This site on the phosphatidylglycerol/phosphatidylinositol transfer protein of Conidiobolus coronatus mixes strands and loops, with lysines and glutamines lying among valines and tyrosines. A helical minibinder of 66 residues had to cover those nonpolar surfaces while accommodating their polar neighbours. All structures and binding outcomes here were predicted by modelling, and none was measured.

Target: MQLLAFLPLIATALAQSCSPVFQDKVFNCGTPSDLLQVSSVNLAPETPKRGDTIVLTVNGQLSADITAGSVIYSAEYKGQVVKQVTKDLCESGKCPFKAGPNTLTKEFAIPAAIPAGDYVINIITKTADGAAISHLRGNVNLQ

Starting binder: DIDALEEALRAAYLYYRRRGDRENARVWARILRRFRRMRRRGELTRRALERFRAPYEIFLYLKDDQ

Here is the predicted structure of the unmutated complex.
């Protein structure tokens, strides 16, 4: 009499849920609890080349005043993070960000000699006490 | 040749560590640990090696970027 039951191994992979907010290039990876509810995003140029400056514009509704926080930029290549930079959200005297409609613009200079290919850029914004403000992900094909 | 790539990955880690860039030292420490683990397991195929060589090339262009 065999008492051993063969149990199938069920592996569940939790995929991060991200919604497109600009074509197939920029995705909102945030949640409804984020302090900034992103309504629209613009990326220019849409087909960037090495040596270009990319301009990202984010529009959204902020549910609370933000007086302090950080922005984490990460660059991924071939599935690996290869650079990460954390900036003070309030650099250049930008704070406070007042509740209500907000428009945020960031420029990214692309090195002219960086290898061509597909890059993933994550932009994660948090308050000083770690509350989520936003999470955007960009897919950038550089030629 | 595997030795040379491991040395290069370690050099990227040390570059940031010596400058006090803890964020990127951790990034490259993670890459180096992944490489060493795969090396010990015999998993460094030609394709796997390219997945480490290309990031190192990017490091060379990004290391002074802010």
């Amino acid at each position: 009499m065999q008492l051993l039951a063969f149990l199938p191994l069920i592996a569940t992979a939790l995929a991060q849920s991200c919604s497109p907010v600009f074509q197939d290039k920029v995705f909102n990876c945030g949640t409804p609890s984020d302090l900034l509810q992103v309504s629209s995003v613009n990326l220019a140029p849409e087909t960037p080349k090495r040596g270009d400056t990319i301009v990202l514009t984010v529009n959204g509704q902020l549910s609370a005043d933000i007086t302090a926080g950080s922005v984490i930029y990460s660059a991924e290549y071939k599935g690996q993070v290869v650079k990460q930079v954390t900036k003070d959200l309030c650099e250049s005297g930008k704070c406070p960000f007042k509740a209500g409609p907000n428009t945020l613009t960031k420029e990214f200079a692309i090195p002219a000699a960086i290898p061509a290919g597909d890059y993933v850029i994550n932009i994660i914004t948090k308050t000083a006490d770690g509350a989520a403000i936003s999470h955007l992900r960009g897919n950038v094909n550089l030629q | 040749d595997i030795d040379a790539l491991e040395e290069a990955l370690r050099a990227a880690y040390l570059y940031y560590r010596r400058r006090g860039d803890r964020e990127n030292a951790r990034v490259w420490a993670r890459i180096l640990r992944r490489f060493r683990r795969m090396r010990r397991r015999g998993e460094l195929t030609r394709r796997a090696l390219e997945r480490f060589r290309a990031p190192y090339e990017i490091f060379l262009y990004l290391k002074d970027d802010q």

Each variant was made from the running best, initially the starting binder, and compared with it.

## Variant 1: R34Q

With R34Q in binder helix 2, the predicted hold on the target loosened. Arginine had both hydrogen-bonded to the target's Q80 and lain against it. Glutamine kept only the bond, suggesting that the longer side chain supplied useful contact surface.

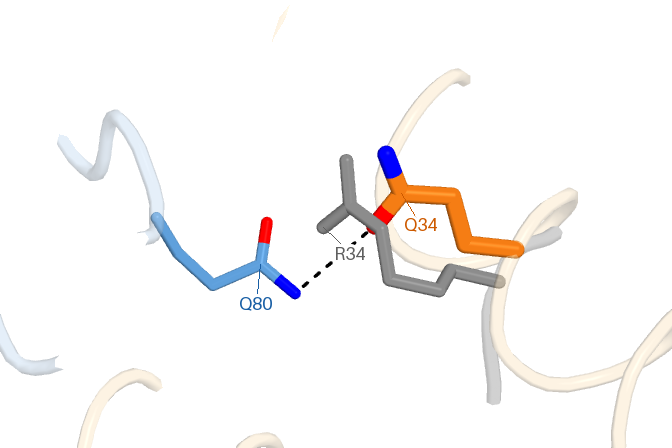
R34Q beside the target's Q80, with the old side chain gray, the new one orange and target residues blue. Throughout, dashed lines are the polar contacts of just the one model drawn; the text goes by what most predictions agree on, which may be fewer bonds.

## Variant 2: V27T

V27T, in helix 2, seemed to hurt predicted binding badly. Valine had rested against the target's V81 and V82, whereas threonine reached only V81. The binder's E23 also lost its hydrogen bond to target Q84. The side chains are similar in shape, so the likely problem was a hydroxyl on a nonpolar patch.

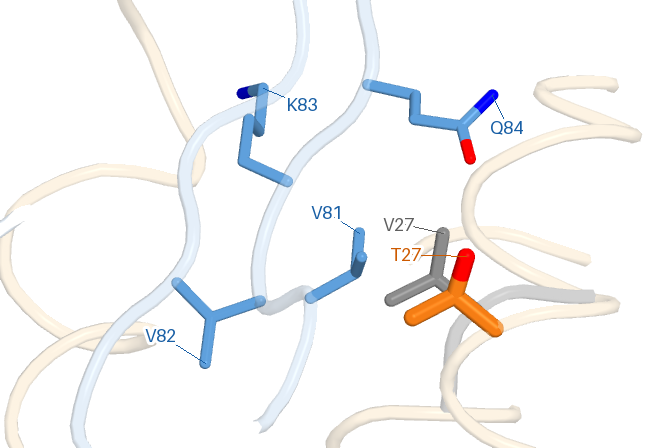
V27T with target residues V81, V82, K83 and Q84.

## Variant 3: E23N

Predicted binding worsened with E23N in helix 2. Glutamate had stretched along the target's Q84, V85 and T86, hydrogen-bonding to Q84 and to both the side chain and backbone of T86. The shorter asparagine still touched Q84 and bonded to T86, but gave up the rest, perhaps for lack of reach.

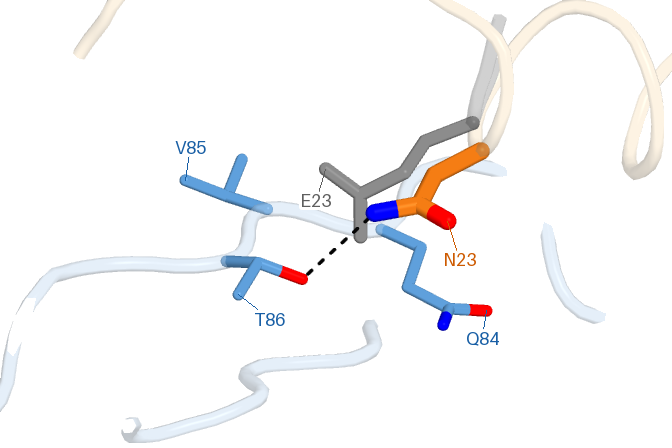
E23N with target residues Q84, V85 and T86.

## Variant 4: E23Q and Q66H

With E23Q in helix 2 and Q66H in the binder's tail, the modelled grip was about the same as before. Glutamine touched target Q84 and bonded to T86, as asparagine had, so these contacts did not explain its variant's better showing. H66 made a backbone hydrogen bond to target K87, which Q66 had only grazed. Neither change was kept.

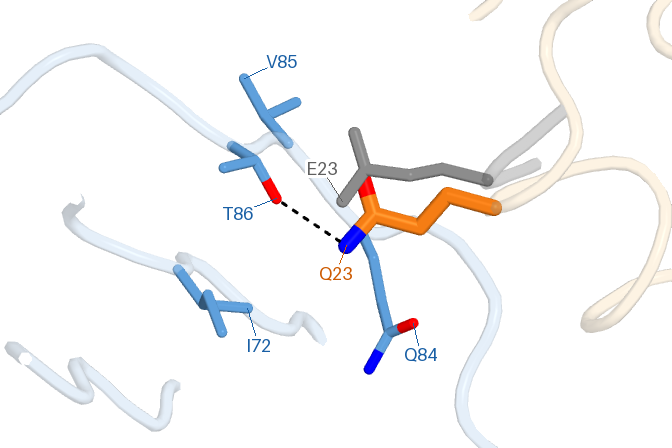
E23Q with target residues I72, Q84, V85 and T86.

## Variant 5: Y16F and N24I

With Y16F in helix 1 and N24I in helix 2, the predicted hold weakened sharply, and the complex could not be modelled reliably. Y16 had only brushed the target's K83, while N24 had lain against K83 and hydrogen-bonded to the Q84 backbone. Isoleucine's side chain cannot make that bond, a plausible cause, although the pairing left the blame unassigned.

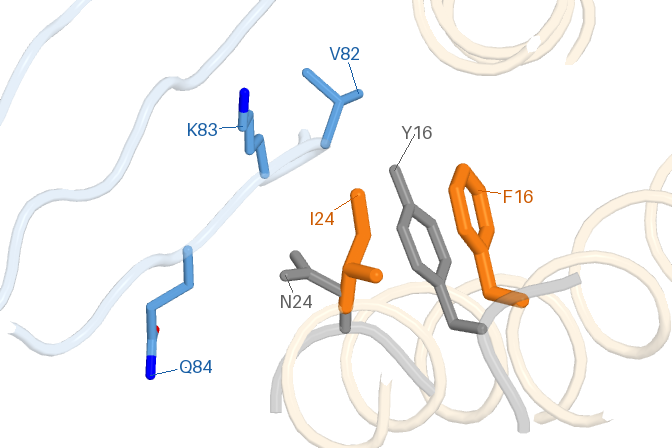
N24I and Y16F with target residues V82, K83 and Q84.

## Variant 6: V27Q and Q66H

V27Q in helix 2, together with Q66H in the tail, appeared very damaging to predicted binding. Like threonine, glutamine kept contact with target V81 but lost V82, while H66 merely skimmed target K87. The repeated loss pointed to polarity at position 27, though this variant did not isolate it.

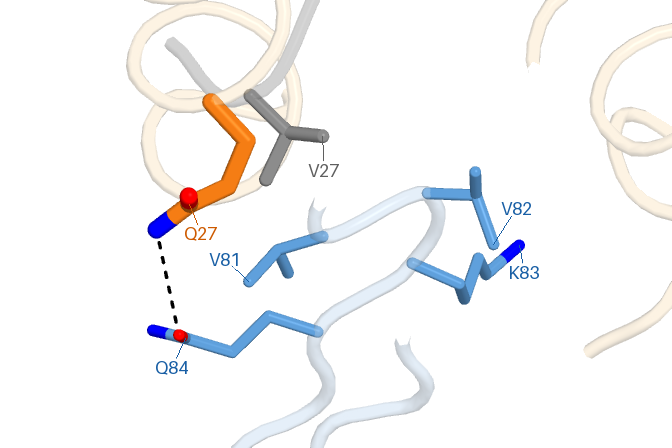
V27Q with target residues V81, V82, K83 and Q84.

## Variant 7: N24W

Predicted binding fell steeply with N24W in helix 2. No dependable binding arrangement emerged, so new contacts could not be read. Tryptophan was probably too bulky to take asparagine's place against the target's K83 and the Q84 backbone.

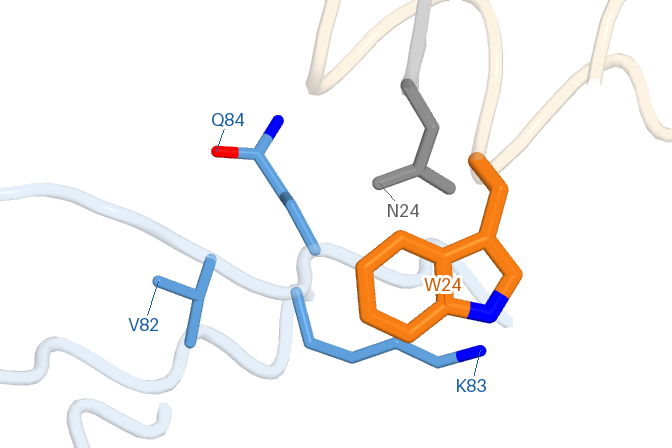
N24W with target residues V82, K83 and Q84.

## Variant 8: N24S

The N24S variant's modelled grip was far looser than before. Serine scarcely reached target K83 and made no bond to the Q84 backbone. The binder's W28 and L62 also lost their hydrogen bonds to target V82 and K83. Being small and polar was evidently insufficient: this helix 2 position seemed to need asparagine's particular length and amide.

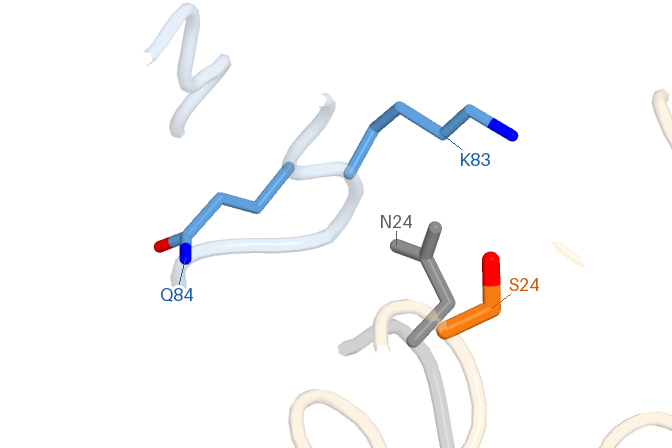
N24S with target residues K83 and Q84.

## Variant 9: R51D and D65I

With R51D in helix 3 and D65I in the tail, the predicted hold tightened. R51 had used its backbone to bond to target Q80; aspartate instead formed a salt bridge with target K78. I65 preserved the backbone bond to target K83, and the binder's K63 added another. Placing an acid beside a lysine was an attractive explanation, but neither change was tested alone. Both entered the running best.

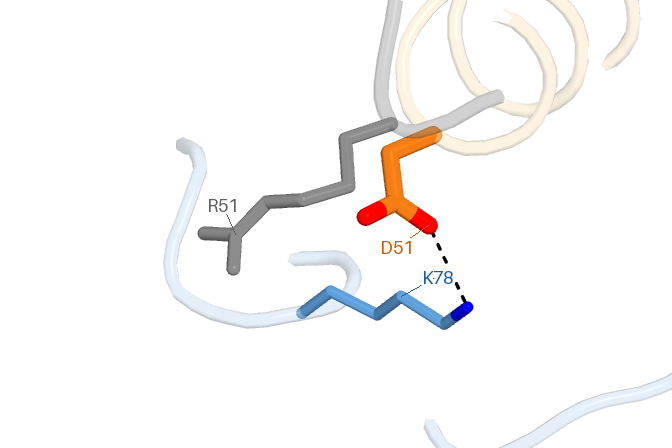
R51D with the target's K78.

## Variant 10: L62F

L62F, in helix 3, looked severely harmful to predicted binding. Leucine had fitted against the target's K83 and I114 and made a backbone bond to K83. Phenylalanine kept only the nonbonded contact with K83, and the salt bridge from binder D51 to target K78 disappeared. The rigid ring may have displaced the helix.

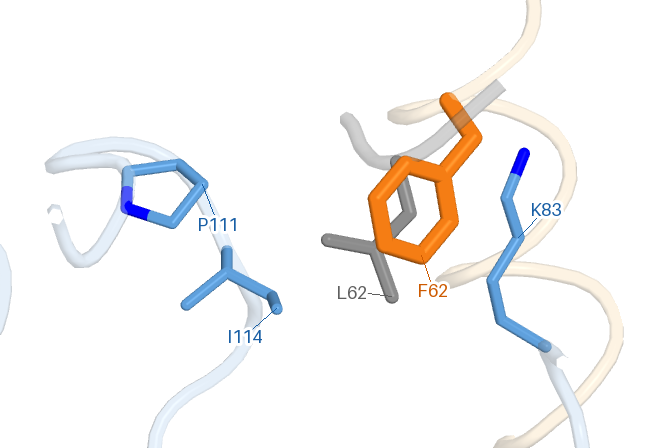
L62F with target residues K83, P111 and I114.

## Variant 11: Y61A

Predicted binding improved with Y61A in helix 3, which joined the running best. Tyrosine had covered the target's loop residues A113, I114 and P115, while alanine touched only I114. However, the binder's E57, I58 and L62 gained contacts with target P115, V82 and P111, respectively. Removing the ring apparently let its neighbours settle closer.

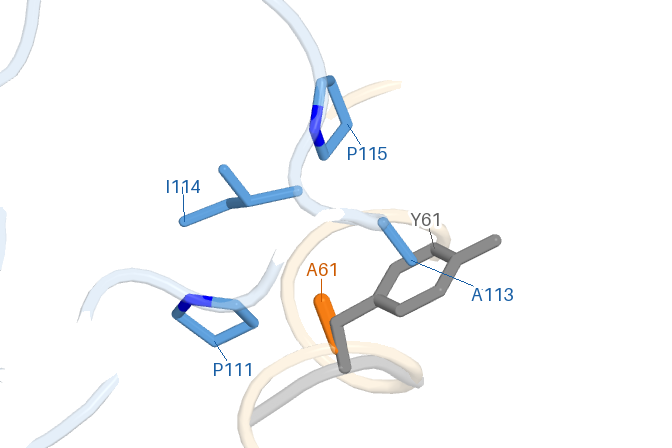
Y61A with target residues P111, A113, I114 and P115.

## Variant 12: A54G

The A54G variant's predicted grip was neither clearly tighter nor looser. Removing this helix 3 methyl group nearly abolished its contact with target Y77, while the binder's R34 and P55 regained contacts with target Q80 and V82. These shifts may have cancelled out, and alanine stayed.

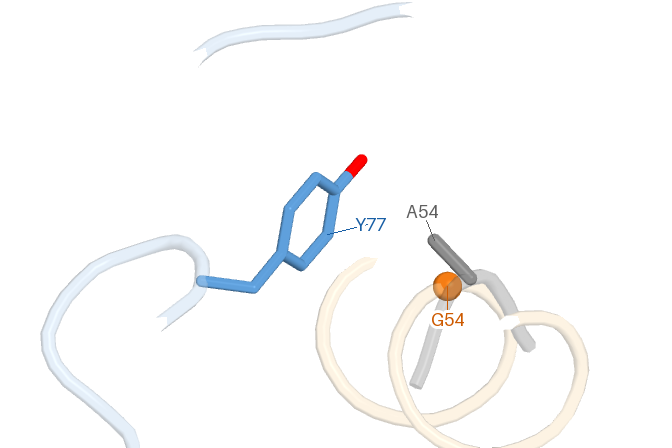
A54G with the target's Y77.

## Variant 13: E23Q

With E23Q alone in helix 2, the predicted hold was essentially unchanged. Glutamine bonded to target T86 and touched Q84, but lost glutamate's bonds to Q84 and the T86 backbone. Given asparagine's poorer result, length seemed to matter more here than charge. Glutamate was retained.

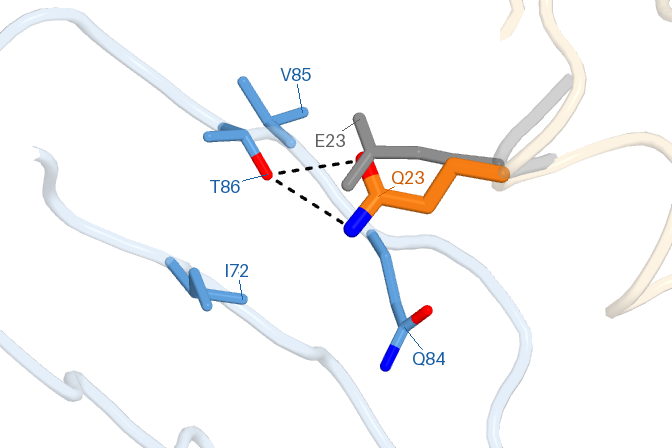
E23Q with target residues I72, Q84, V85 and T86.

## Variant 14: E23H and D51E

E23H in helix 2, combined with D51E in helix 3, seemed to hurt predicted binding greatly, leaving no trustworthy model of the complex. Histidine might have fitted poorly against the target's Q84 and T86, or the longer acid might have upset the salt bridge to target K78. The effects could not be separated.

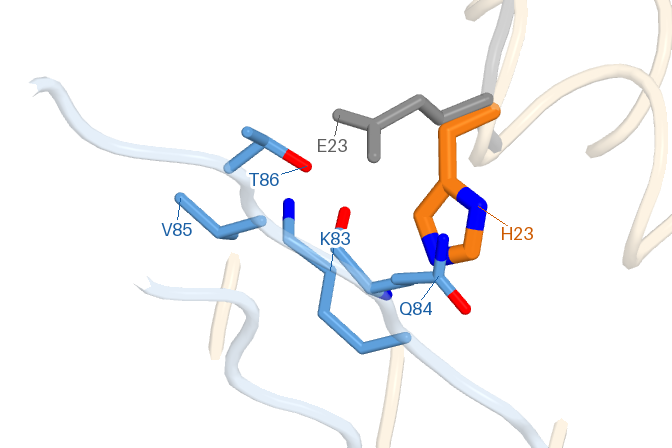
E23H, with the variant laid onto the earlier design's pose, beside target residues K83, Q84, V85 and T86.

## Variant 15: I65V

Predicted binding held roughly steady with I65V in the tail. Valine kept the backbone bond to target K83 but lost isoleucine's contact with target P111, and binder Y16 lost a hydrogen bond to K83. Neither loss appeared costly. Isoleucine remained.

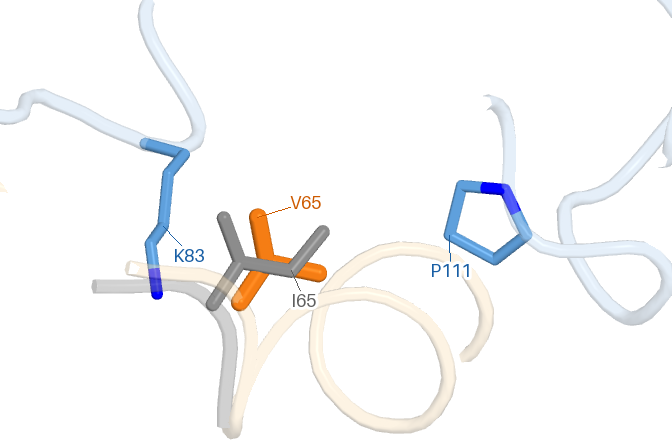
I65V with target residues K83 and P111.

## Variant 16: P55M

The P55M variant's modelled grip was tighter than before, making it the running best. Proline in helix 3 had touched target Y77; methionine instead lay across target Q80 and V82, and binder R34 regained its bond to Q80. The flexible, nonpolar side chain probably filled this space better, and removing proline may also have steadied the helix.

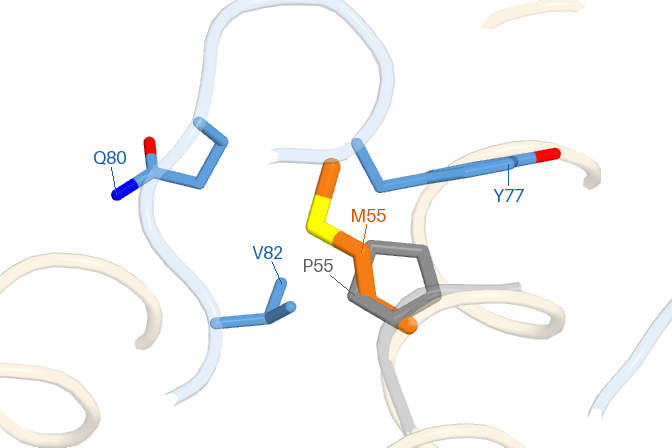
P55M with target residues Y77, Q80 and V82.

## The resulting design

The overall best carried R51D, P55M, Y61A and D65I. Its interface was modelled with confidence, and its predicted binding was far better than the starting binder's.

Final binder: DIDALEEALRAAYLYYRRRGDRENARVWARILRRFRRMRRRGELTRRALEDFRAMYEIFLALKDIQ

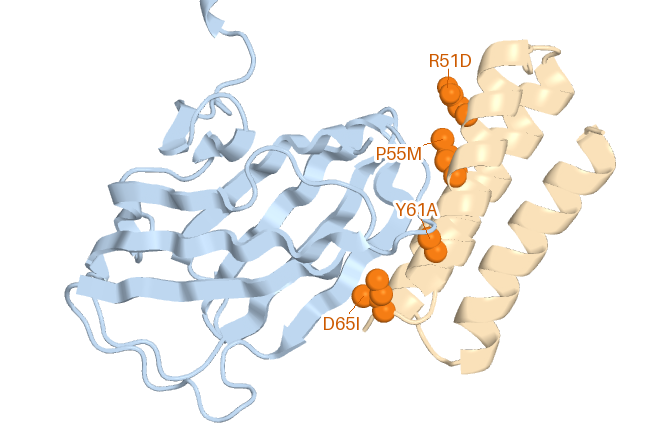
The whole final complex, with the target pale blue, the binder pale orange and side chains that differ from the start as orange spheres.

Along the target strand from Q80 to T86, the predictions favored keeping helix 2 intact: asparagine at 24 for the Q84 backbone, valine at 27 against V81 and V82, glutamate or glutamine at 23 for T86, and arginine at 34 beside Q80.

In helix 3, they favored methionine at 55 over target V82, a small residue at 61 against the A113 to P115 loop, and leucine at 62 between target K83 and I114. Aspartate at 51, facing target K78, was favored in combination with isoleucine at 65. Binder W28 and I58 also contributed contacts but were never varied, while positions 54 and 65 tolerated trimming.

The predictions argued against replacing the binder's N24, making position 27 polar, shortening the side chains at 23 or 34, and putting aromatic rings at 61 or 62.